Student: What chemical problem does this site on thioredoxin, from unclassified Enterobacteriaceae, pose for a nanobody?

The target: MQHQNNVIINLNNKNFQNEIKKNNLVLVDFWAEWCNPCKIFSKVLEEVFHKYENIIFTKLNIEKYKIIAEEYNIRSIPTILLFKNGNIIDKIIGSINKTQLENFLNKNLK

The starting nanobody: QVQLVESGGGLVQTGDSLRLSCAASGRTFSISSMGWFRQAPGKERELVAAIFLSSGTTYYADFAKGRFTISRDNAKNMLYLRMSSLKPEDTAVYYCAALTYTDRGPFVSLEQYWGQGTQVTVSS

Predicted starting complex, target first:
């Protein structure tokens, strides 16, 4: 059985623009290693992403890629940005639970 | 707030070594990570190396691996970058950076700090 894009992509300087410009919904989770609420949300993300094969799930480490975080004015983490065709279409700040994440995604698939 | 002051830049020759220093002052106990970035003329600023203060874990850009070493003296609030086997393409302004955080429960608030930079020029 083939696997689809069933991974969460680690974004970097080389792939960030290419990923967010795709026609798919692209979720970017801005995070840092020391951030406890980011770890909580990361677990939620791992539980949910398999259900949404049409959504590209990504993470961006704000300490490694401080310039990108600055460009998007990331002033708190976790920050979840939802992109389509390179444009931010929705945003959540802070760790959310599974139901909240599913509602957020479903709202934006319509 | 945090203040960062870089030093140790200069003109060197290909193959030389150089150590950059960054003195941090102010609310340094809230720093979560520090790092070195560089910007060559006409290029975007890029990460060179970072150190995560809680774990001591280090990270290096590919071009820096094997040639550069980031280290910190916690007692002196100093960050260092030891650069060896320098090449002309390492010519850039090198910036010290720090990230601080405040725990807000479901999220943490961030503040980013940059030094003014120190020039490194590597001649052939």

Tutor: Nonpolar target residues such as W34, P37 and I77 lie near charged ones such as E33, E63, K64 and K66. A binder must cover greasy surface while compensating any polar groups it strips of water. Numbering is sequential along each chain. However plausible, the structures and binding effects here are computed, not measured.

Student: What does Y101G/Y113D do in the binder's CDR3?

Tutor: Y101 rests against target W34, while Y113 has no steady contact. The variant scores far below the start and has no reliable pose. Losing the ring against W34 may matter, but the two replacements cannot be separated.

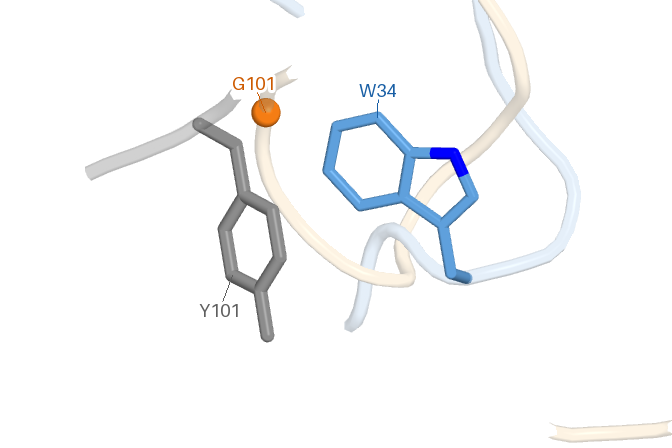
Y101G overlaid on the earlier pose near target W34, with the old side chain gray, the new orange and target residues blue. Dashes in these pictures mark polar contacts in a single prediction; the description keeps to bonds found in a majority of the models.

Student: And F52L, in CDR2?

Tutor: F52 touches target E63 and K64. The variant ranks about level, so the start remains the incumbent, our best so far. Leucine keeps only E63, suggesting that the ring is dispensable.

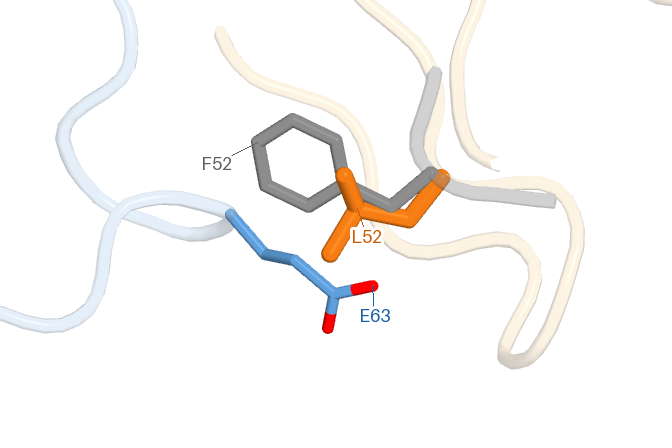
F52L near target E63, with the old binder overlaid on the new pose.

Student: What about Y101E?

Tutor: This replaces only the tyrosine against target W34. The variant is predicted to bind far more weakly. No dependable pose emerges; a carboxylate is probably a poor partner for tryptophan's ring.

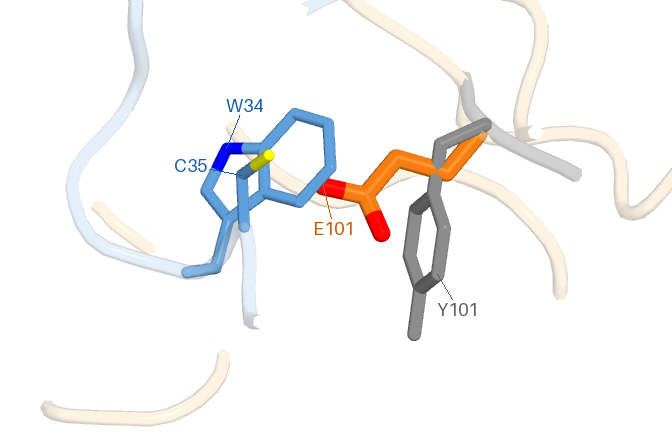
Y101E overlaid on the earlier pose, near target W34 and C35.

Student: How does F52L/L110F fare?

Tutor: Alongside the CDR2 replacement, this alters CDR3's L110, which contacts target W34, I62, R75, S76 and I77 and shares a backbone hydrogen bond with R75. The variant ranks higher and becomes the incumbent. F110 keeps those contacts and adds I74, while L52 touches E33 and E63. Binder L99 reaches W34 and S109 bonds to S76, though V108 loses its packing against I77. Since F52L alone is neutral, F110 plausibly helps in this background.

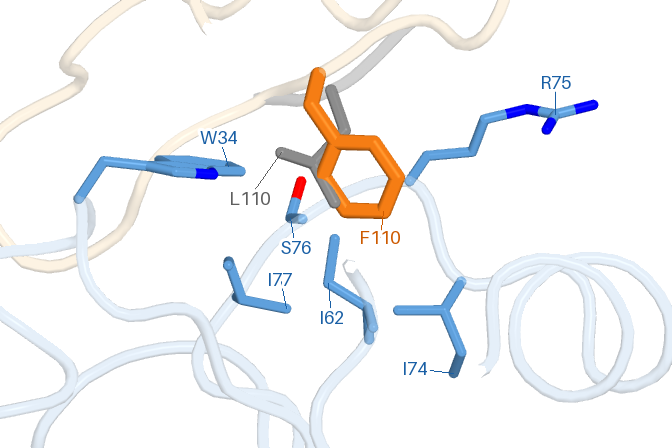
L110F among target W34, I62, I74, R75, S76 and I77.

Student: What happens with P106N?

Tutor: P106, in CDR3, makes a backbone hydrogen bond with target S95. The modelled interface improves, and N106 is carried forward. That bond persists while binder S109 loses its bond to S76, so the contacts leave the gain unexplained. Removing proline may let the loop relax.

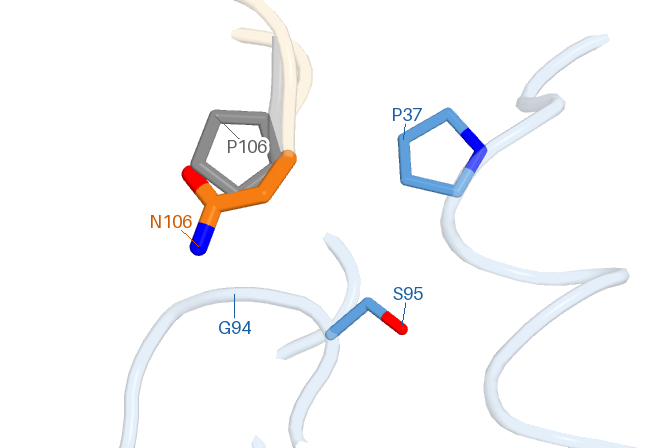
P106N beside target P37, G94 and S95.

Student: And S33R, in CDR1?

Tutor: S33 hydrogen-bonds to target E63. The variant scores far below the incumbent. Arginine forms a salt bridge with E63 but approaches the target's positive K66, and binder contacts with E33, K64 and I67 are lost elsewhere. Repulsion and bulk probably outweigh the bridge.

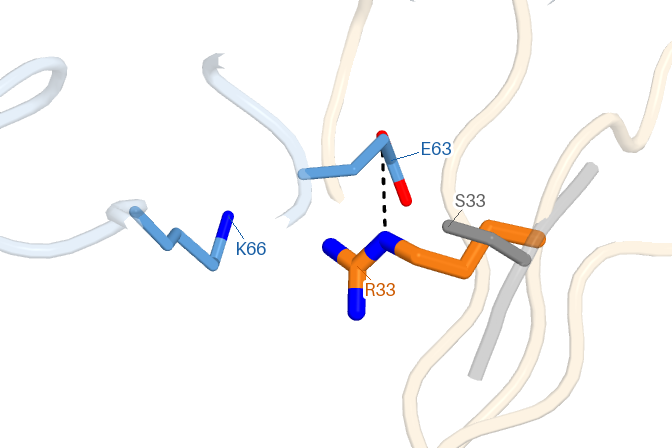
S33R with target E63 and K66.

Student: How about L52R?

Tutor: L52 lies against target E33 and E63. This variant is expected to be a much weaker binder. Arginine retains E33 and bridges to E63, but binder Y59 loses its E63 contact. The bridge may not repay the cost of dehydrating the charges and disturbing that neighbour.

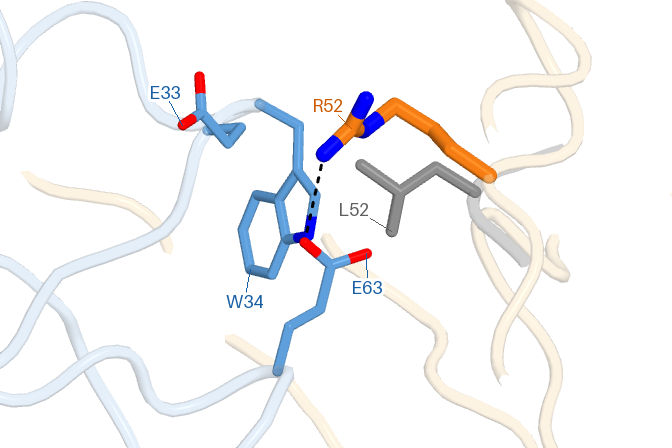
L52R with target E33, W34 and E63.

Student: What does Y59L do?

Tutor: Y59, in CDR2, hydrogen-bonds to target E33 and leans on E63 and K64. The variant ranks lower. Leucine retains only K64, probably because it lacks tyrosine's reach and hydroxyl.

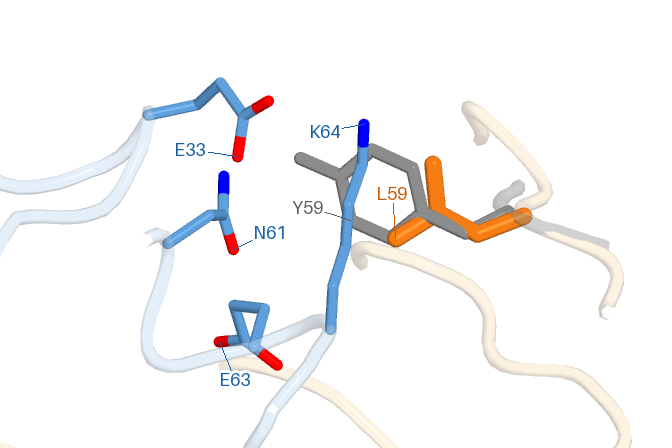
Y59L near target E33, N61, E63 and K64.

Student: And F110L, which restores the original residue?

Tutor: F110 touches target W34, I62 and the stretch from I74 to I77. The variant is predicted to bind far more tightly and becomes the incumbent. Leucine gives up I62 and I74 but keeps the backbone bond to R75. Elsewhere some packing is lost, while binder S32 bonds to E63, S33 bonds to K66, and framework R45 forms a salt bridge with E70.

The smaller residue may let the binder settle differently. Yet phenylalanine looks helpful with P106 present, so the preference may depend on the surrounding loop, or partly reflect variation between predictions.

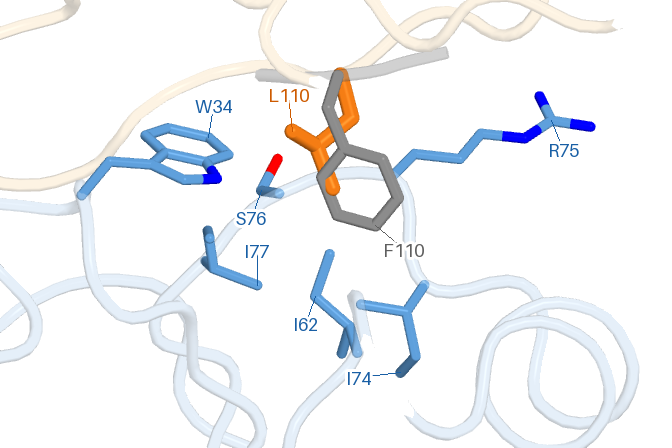
F110L among target W34, I62, I74, R75, S76 and I77.

Student: What comes of S54M/F107R?

Tutor: S54 in CDR2 only grazes target W34; F107 in CDR3 sits against S76 and I93. The modelled interface deteriorates. M54 still just brushes W34, R107 loses I93, and binder N106 loses a hydrogen bond to S95. Uncovering nonpolar I93 is a plausible cause, though neither replacement is tested alone.

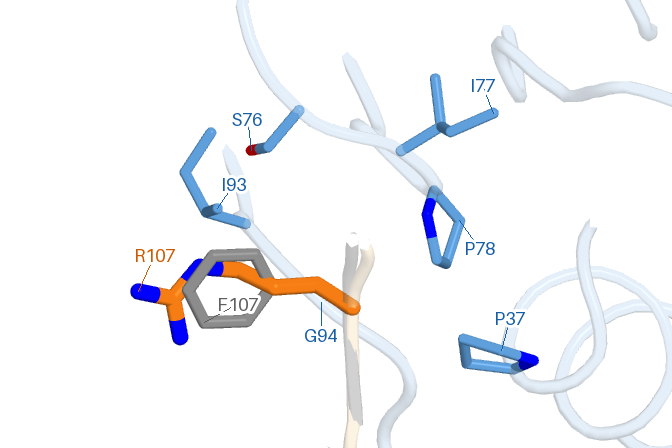
F107R near target P37, S76, I77, P78, I93 and G94.

Student: And Y59E?

Tutor: Y59 again spans target E33, E63 and K64. The variant ranks far lower. Glutamate scarcely reaches E63, K64 or K66, while binder S33 loses its K66 bond and F37 its I67 contact. As with leucine, losing the ring probably hurts, and negative charge near E63 may add to the cost.

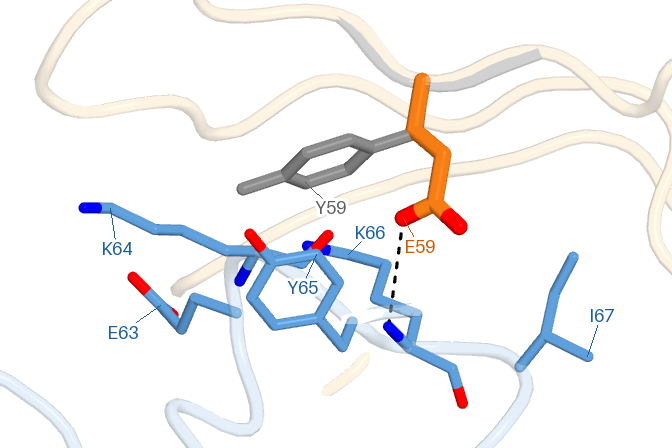
Y59E near target E63, K64, K66 and I67, with the old binder overlaid on the new pose.

Student: What about A50Q, also in CDR2?

Tutor: A50 makes only glancing contact with target K66. The variant scores far below the incumbent. Glutamine bonds to the backbone of E63, but binder Y59 loses contact with that residue. There may be too little room for a longer side chain.

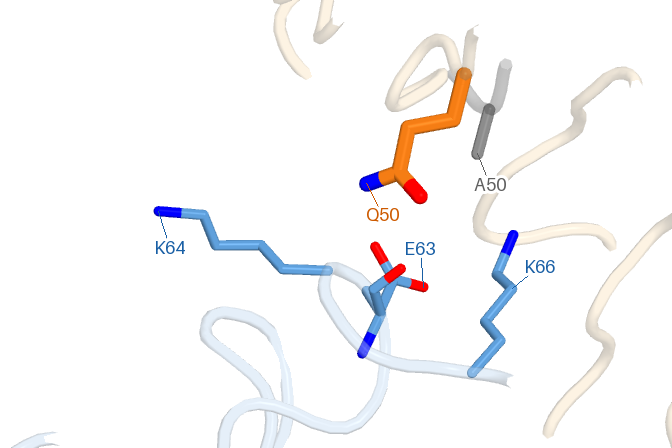
A50Q beside target E63, K64 and K66.

Student: How does Y101F/L110R fare?

Tutor: Both original residues touch target W34, and L110 also lies along R75, S76 and I77. Binding is predicted to be far weaker, with no trustworthy pose. Placing a charge against nonpolar surface is a likely cause, but the missing tyrosine hydroxyl could contribute.

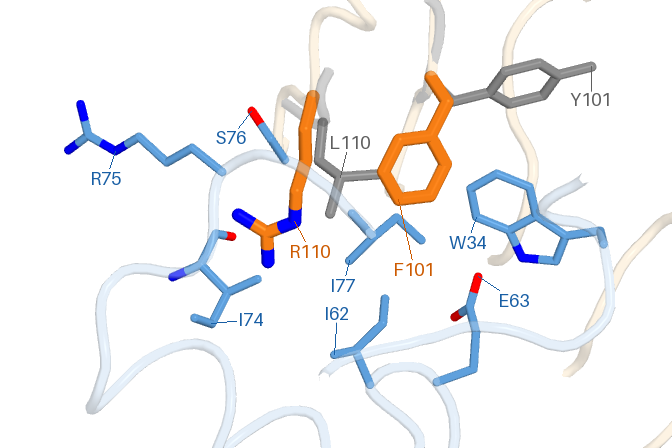
Y101F/L110R overlaid on the earlier pose, near target W34, I62, R75, S76 and I77.

Student: And L52W?

Tutor: In the incumbent, L52 touches only target E63. The modelled interface deteriorates sharply. Tryptophan bonds to E63 and reaches K64, but binder Y59 loses contact with both, and R45 loses its bridge to E70. Since phenylalanine is tolerated in the start, the larger ring system probably crowds its neighbours.

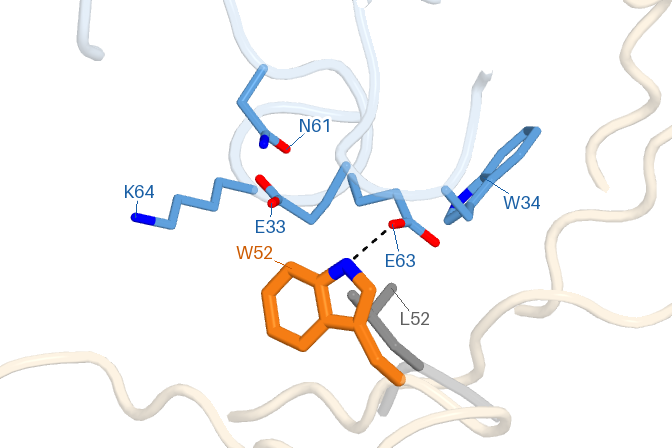
L52W with target E33, W34, N61, E63 and K64.

Student: What does V108A do in CDR3?

Tutor: V108 nestles against target W34, P37 and I77, with a backbone hydrogen bond to I77. The variant is expected to be a far weaker binder. Alanine keeps the bond, but its packing shrinks to W34 alone. Valine's branches apparently fill space that a methyl group cannot.

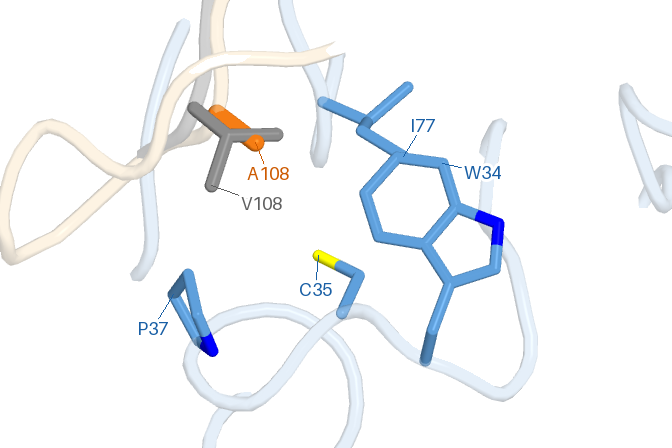
V108A among target W34, C35, P37 and I77.

Student: And L52I?

Tutor: L52 rests on target E63. The variant scores about the same, and the incumbent stays. Isoleucine keeps that contact, suggesting that branching matters little here.

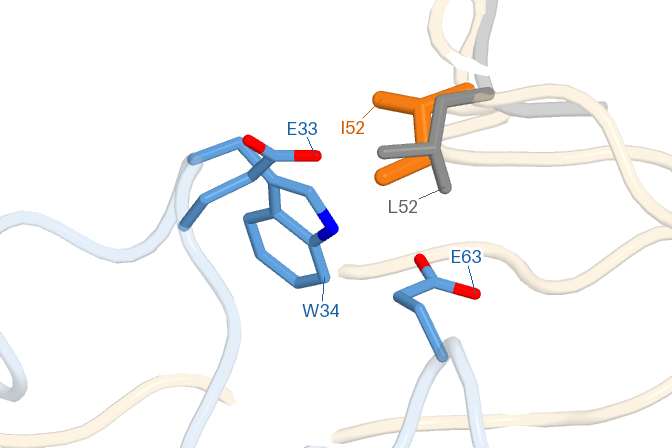
L52I near target E33, W34 and E63.

Student: Which design ranks highest overall?

Tutor: The one carrying F52L/P106N, which scores far above the start and has a confidently predicted interface.

Its sequence: QVQLVESGGGLVQTGDSLRLSCAASGRTFSISSMGWFRQAPGKERELVAAILLSSGTTYYADFAKGRFTISRDNAKNMLYLRMSSLKPEDTAVYYCAALTYTDRGNFVSLEQYWGQGTQVTVSS

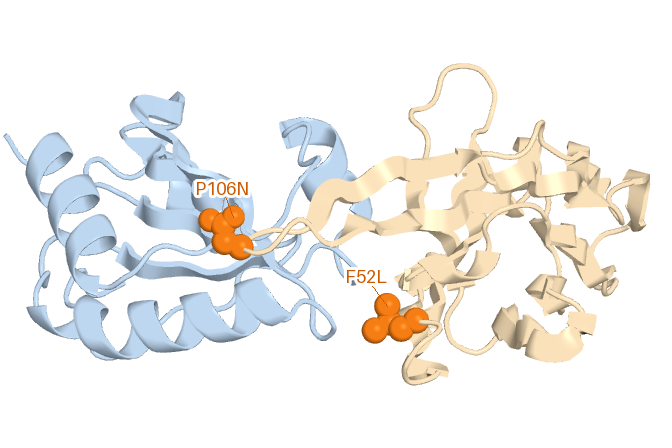
The final complex, with the target pale blue, the binder pale orange and side chains that differ from the start as orange spheres.

Student: So what does this target want from a binder?

Tutor: The predictions favor a CDR3 that covers target W34, P37, I77 and I93 with tyrosine at 101, valine at 108, leucine at 110 and probably phenylalanine at 107, while its backbone bonds to R75, I77 and S95. They prefer asparagine to proline at 106, and leucine's advantage at 110 appears with that asparagine present.

Facing the target's charged patch, they favor small residues at binder positions 33 and 50, a medium-sized hydrophobic residue at 52 and tyrosine at 59. They disfavor trimming 108, glutamate at 59 or 101, arginine at 33 or 52, and extra bulk that disturbs binder Y59, even when it brings a new hydrogen bond or salt bridge.